User: The target is acylphosphatase from Floccifex: MFPFKKKKQEQIILNPEDKRFCFHFYGKVQGVGFRFVCSQYALQYHLTGWVCNEKDGSVILQIQGCVDKIQQLIQQLHKDTYIRIESYDFKEIPVVKESGFVAKY
The starting nanobody is: QVQLVESGGGLVQAGGSLRLSCAASGFTVSTYIMRWYRQAPGKEREWVAAIIPFGGFTYYADSVKGRFTISRDNAKNTVYLQMNSLKPEDTAVYYCNVVIREGGGRLENYWGQGTQVTVSA

The two are predicted to dock like this:
Amino acid sequence: MFPFKKKKQEQIILNPEDKRFCFHFYGKVQGVGFRFVCSQYALQYHLTGWVCNEKDGSVILQIQGCVDKIQQLIQQLHKDTYIRIESYDFKEIPVVKESGFVAKY
Amino acid sequence: QVQLVESGGGLVQAGGSLRLSCAASGFTVSTYIMRWYRQAPGKEREWVAAIIPFGGFTYYADSVKGRFTISRDNAKNTVYLQMNSLKPEDTAVYYCNVVIREGGGRLENYWGQGTQVTVSA
Repeated sequence: MFPFKKKKQEQIILNPEDKRFCFHFYGKVQGVGFRFVCSQYALQYHLTGWVCNEKDGSVILQIQGCVDKIQQLIQQLHKDTYIRIESYDFKEIPVVKESGFVAKY
Repeated sequence: QVQLVESGGGLVQAGGSLRLSCAASGFTVSTYIMRWYRQAPGKEREWVAAIIPFGGFTYYADSVKGRFTISRDNAKNTVYLQMNSLKPEDTAVYYCNVVIREGGGRLENYWGQGTQVTVSA
């Protein structure tokens, strides 16, 4: 019998002040590098979540972490040369235990 | 029932200041991108400033940076444009704008009636 090898369980530690938001972006937001920009800044700012194109041409972003860093990511989206956010809505949603950020293609 | 009503325009000498107001109804200003535009006679409407909902970050056209400040008062559901160091080139009708996603996914632009700003040399 081979010994059972138990993988070290990663501890996902939530900062008590972390928050999670769901953004829904409308405008010229698909085919303009939106998901790539989100992924780059999420990695840089240690944010978790995901971003996904919707069939109606909009983009959904769920993002979690330090609110100041989330604000900086949103600012970068607005500053981008090719991304044109015409309107968006957002809401705070419950935090989850997760690691990493996923761009859904 | 979306309405935007601009006020505060008038005649001012170059170097002077004005504060424009945009009273909004039918939606909450803090949850939408609010924008100011202006249109001089015979010219296309041009963007001036914006305030975004998340974090309240503000953006400005290069021609007004450092002179104009967009802000909002959420309790009054009102957006402002503080205009300082006014130049004759700032003479225009100023419009408040919001873009709202309507049923069927269509983005609709809403505009106020505009308020005239005239800057004398």
How does it sit, numbering each chain sequentially?

Model: All structures and outcomes here are computed, not measured. CDR2 lies between a target helix and strands, with its F54 among target F21, F23, I70, Q71, I74, Y88 and F90. In CDR1, I33 and R35 meet the target strand spanning I85 to Y88, while CDR3 reaches target Y26, D56, E86 and S87.

User: What does F57S/V99Q do?

Model: It greatly underperforms the start in silico. Binder F57 touches target Q75, while binder V99 touches target E86 and S87. The variant has no reliable pose, and neither edit can be blamed separately.

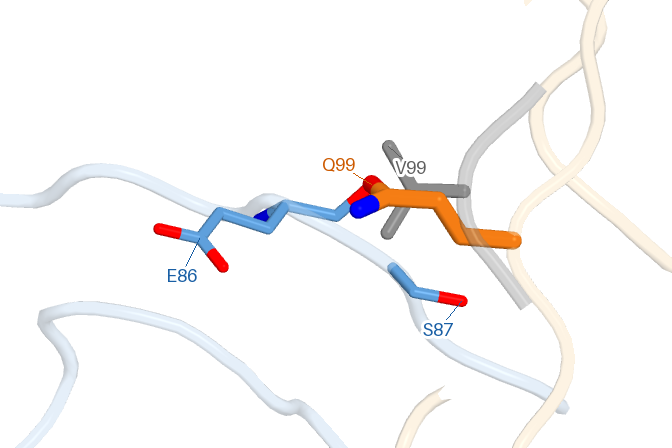
V99Q beside target E86 and S87, with the old side chain gray, the new orange and target residues blue. The close-ups each come from a single predicted structure, whose polar contacts are dashed; a bond that most other predictions lack is treated as absent in the text.

User: And F54W/R101V?

Model: It is inferior by the score. The pose changes: binder W54 keeps the same neighbors but loses a backbone hydrogen bond to target Y88. Binder R101's salt bridge to target D56 disappears, and the valine meets target Y45, D68, K69 and Q72.

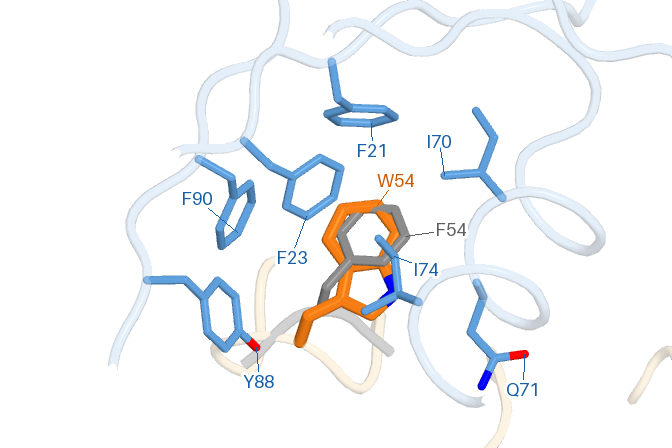
F54W among target F21, F23, Y88 and F90.

User: What about F54Y?

Model: It is far less likely to bind, by the model. No dependable pose emerges. The added hydroxyl probably suits the mostly hydrophobic pocket poorly, since burying it costs hydrogen bonds to water.

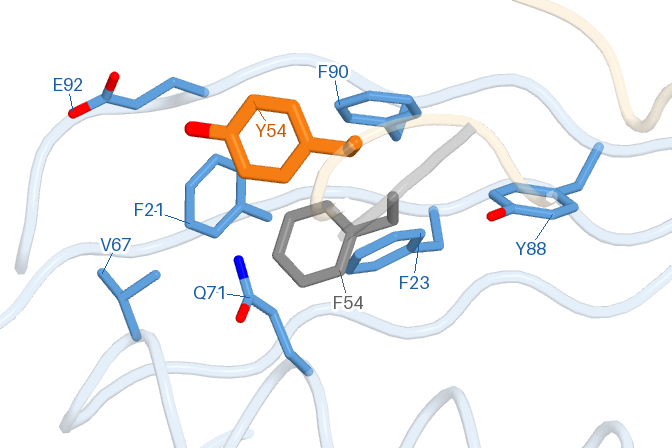
F54Y among target F21, F23, Y88 and F90.

User: How does I33R fare?

Model: By the score, it is far inferior. Isoleucine rests against target I85 and Y88, whereas the variant's placement is uncertain. A long, charged side chain may fit that nonpolar patch badly.

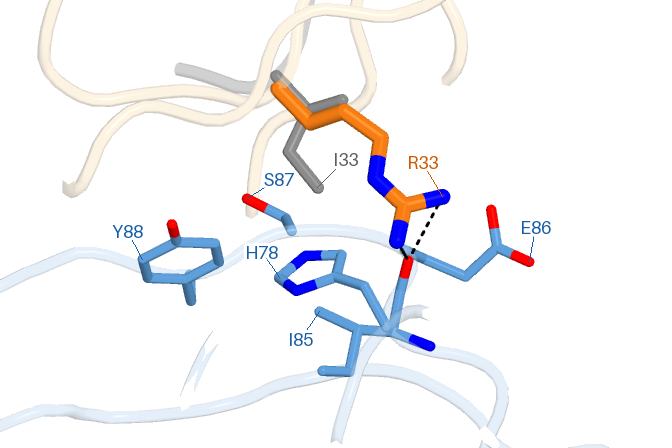
I33R near target H78, I85 and Y88.

User: And G55H/R101W?

Model: This trial underperforms heavily in silico. Binder G55 grazes target Q71, and binder R101 pairs with target D56. Added bulk or lost charge could matter, but there is no trustworthy pose to check.

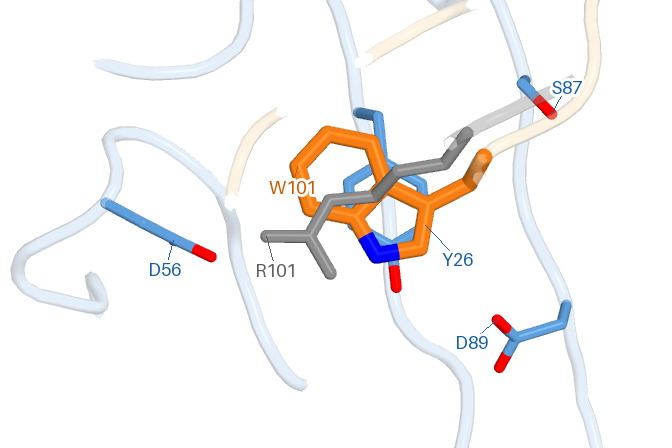
R101W overlaid on the parent's pose, near target Y26 and D56.

User: What comes of P53E/Y59D?

Model: Binding is much less likely, by the model. Binder E53 keeps contact with target F90 but trades proline's packing against target Y88 for a backbone hydrogen bond. Binder D59 loses tyrosine's contact with target H78. Either ring may supply packing that an acid cannot.

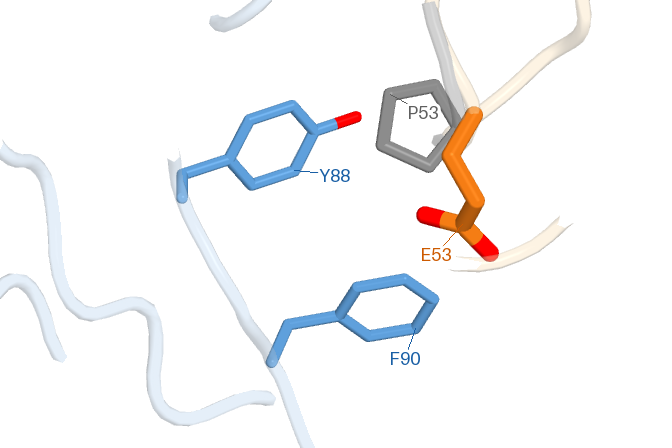
P53E beside target Y88 and F90.

User: And I52T/N109D?

Model: It outperforms the start in silico and becomes the parent. Binder T52 touches target H78 just as isoleucine does, and binder position 109 has no lasting contact either way. The contacts do not explain the gain.

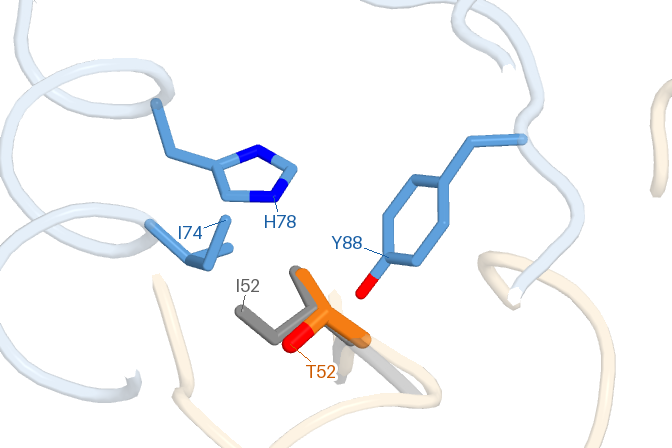
I52T near target I74, H78 and Y88.

User: What does G55L do?

Model: It is far inferior to the parent by the score. Glycine only brushes target Q71, and the variant cannot be placed reliably. Leucine may be hard to accommodate among its present neighbors.

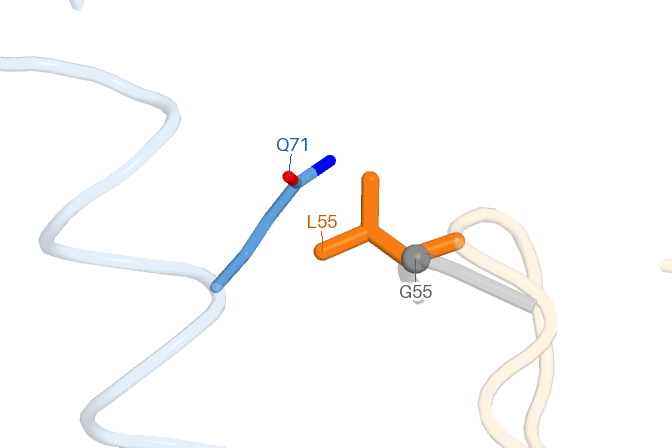
G55L overlaid on the parent's pose, beside target Q71.

User: How about L107E?

Model: The model makes it far less likely to bind. Leucine lies against target Y26 and E86. The new pose is uncertain, but glutamate plausibly sacrifices packing and repels target E86.

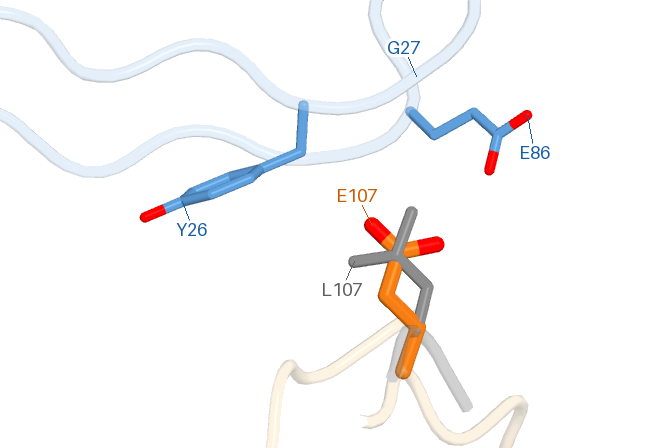
L107E overlaid on the parent's pose, near target Y26, G27 and E86.

User: And G55V/R101G?

Model: In silico, it underperforms by a wide margin, with no settled pose. Valine adds branching near target Q71, while glycine removes arginine's salt bridge to target D56 and its packing and hydrogen bond with target Y26. Either could be responsible.

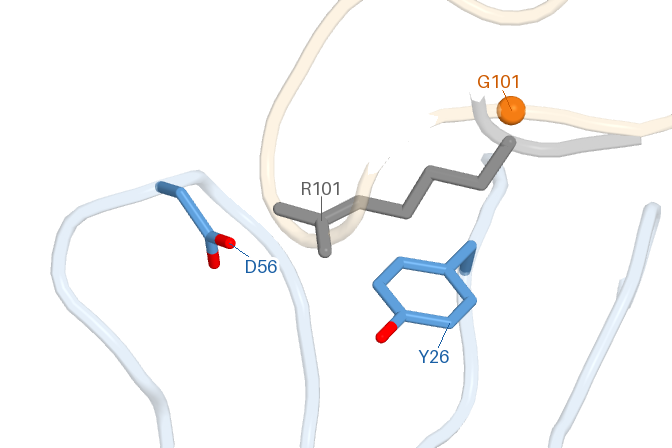
R101G overlaid on the parent's pose, near target Y26 and D56.

User: What about G55L/F57S?

Model: It is superior by the score and becomes the parent. Binder L55 packs against target Q71, and binder S57 hydrogen-bonds to it, replacing phenylalanine's packing against target Q71 and Q75. Binder T52 leaves target H78 to pack and hydrogen-bond with target Y88, while binder I33 loses target I85. Since G55L alone fares so poorly on the same parent, the smaller serine may make room for leucine.

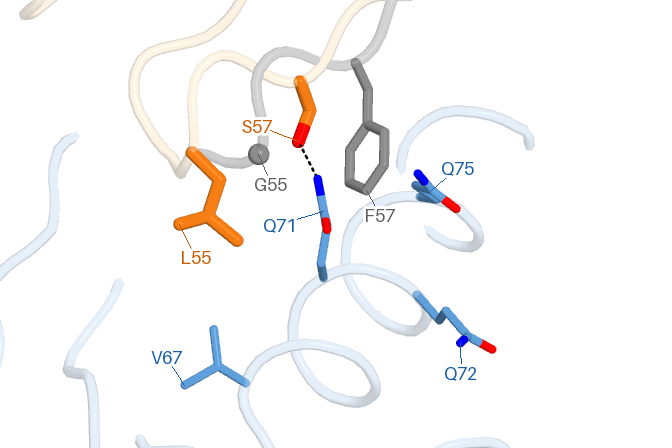
G55L/F57S near target V67, Q71, Q72 and Q75.

User: How does I33L/Y59F fare?

Model: It sharply underperforms the parent in silico. Binder I33 touches target Y88, and binder Y59 touches target Q75 and H78. Altered branching or the missing hydroxyl could matter, but no credible pose shows which.

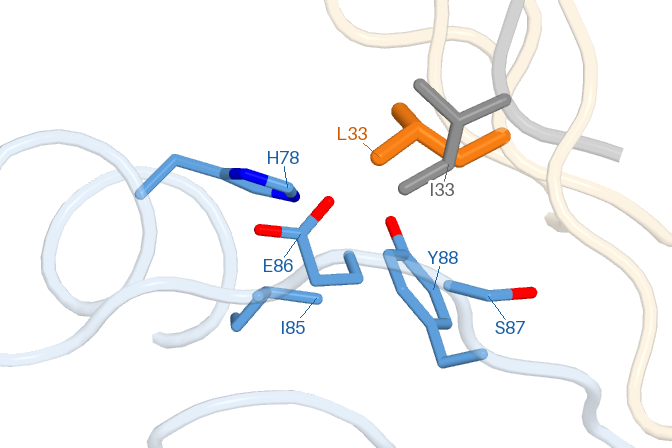
I33L near target H78, I85 and Y88.

User: And Y59M?

Model: By the model, this is much less likely to bind. Its placement is unresolved, but flexible methionine may be a poor substitute for tyrosine's flat ring against target Q75 and H78.

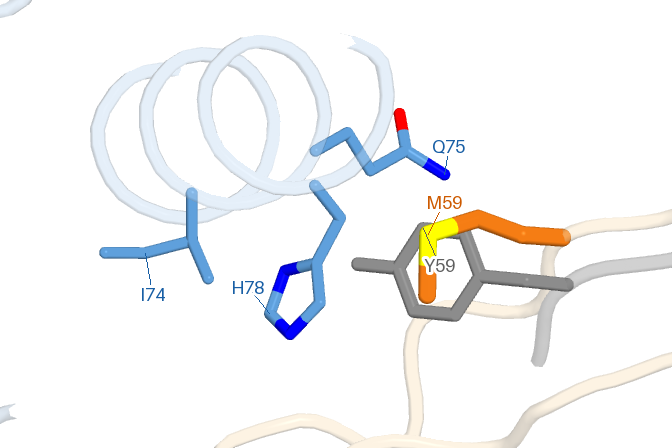
Y59M near target I74, Q75 and H78.

User: What does Y32H do?

Model: It is more likely to bind, by the model, and is carried forward. Tyrosine skims target S87, while histidine has no persistent contact. Binder I33 regains target I85, so the benefit may be indirect.

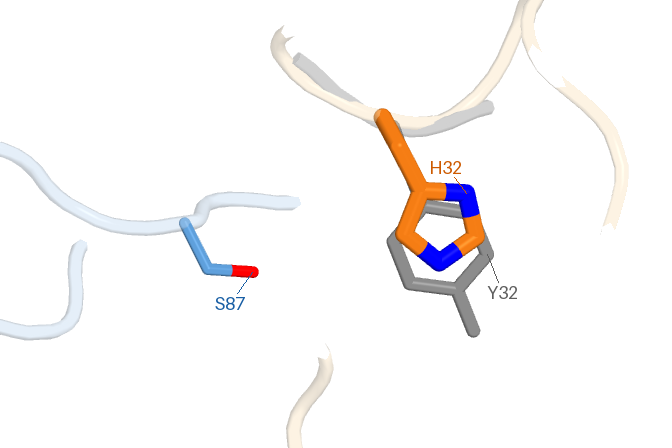
Y32H beside target S87.

User: How about F54D/L55H?

Model: The score rates it far inferior, and its pose is unreliable. Binder F54 fills the hydrophobic pocket, and binder L55 touches target V67 and Q71. Burying aspartate is probably costly, though the two edits are not separated.

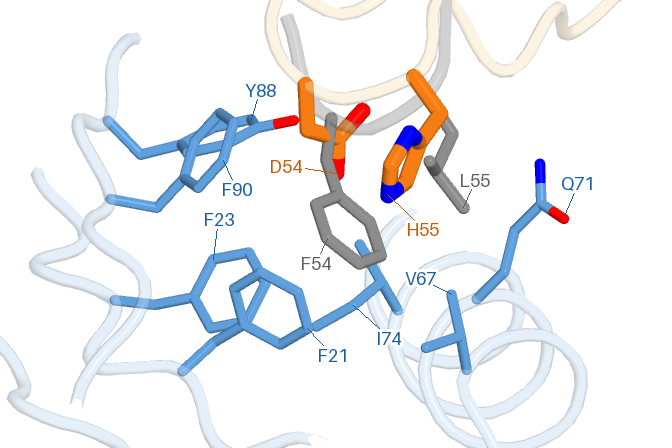
F54D/L55H overlaid on the parent's pose, near target F21, V67, Q71 and Y88.

User: And I33L?

Model: It strongly underperforms in silico. Isoleucine now contacts target I85, S87 and Y88, whereas leucine yields no convincing pose. The two are isomers, which suggests that shape matters here beyond hydrophobicity.

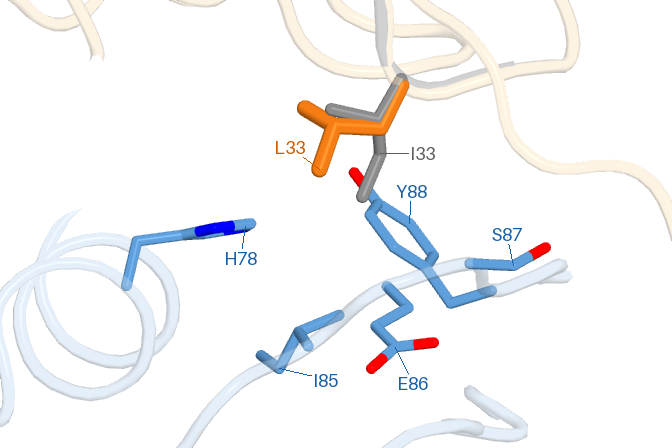
I33L overlaid on the parent's pose, near target I85, S87 and Y88.

User: Which design is best overall?

Model: The one carrying Y32H/I52T/G55L/F57S/N109D, which is far superior to the start by the score and has a confidently predicted interface.
Its sequence is: QVQLVESGGGLVQAGGSLRLSCAASGFTVSTHIMRWYRQAPGKEREWVAAITPFLGSTYYADSVKGRFTISRDNAKNTVYLQMNSLKPEDTAVYYCNVVIREGGGRLEDYWGQGTQVTVSA

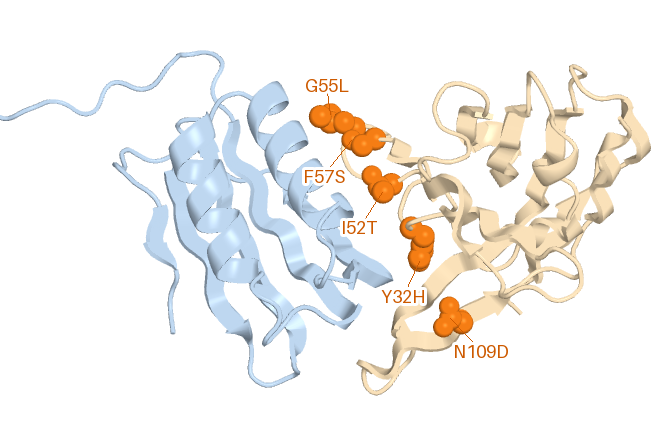
The final complex, with the target pale blue, the binder pale orange and side chains differing from the start as orange spheres.

User: What does this target want from a binder?

Model: The predictions favor a closely fitted hydrophobic center: binder F54 in the pocket around target F21, F23, Y88 and F90, binder P53 beside it, and beta-branched binder I33 against target I85 and Y88. Along the target helix, they favor binder L55 together with small, polar S57 at target Q71, and aromatic binder Y59 at target Q75 and H78.

Polar contacts surround this center. Binder T52 hydrogen-bonds to target Y88, binder R35 bonds to the backbone of target I85, and positive binder R101 pairs with target D56. Nonpolar binder V99 and L107 pack against target E86. Of these, R35 is never varied, and T52, V99 and R101 are tested only in paired edits, as is P53.

The predictions disfavor adding a hydroxyl at binder position 54, putting charge at 33 or 107, swapping the ring at 59 for methionine, and enlarging 55 while F57 remains. Even an edit as conservative as I33L carries a large predicted cost.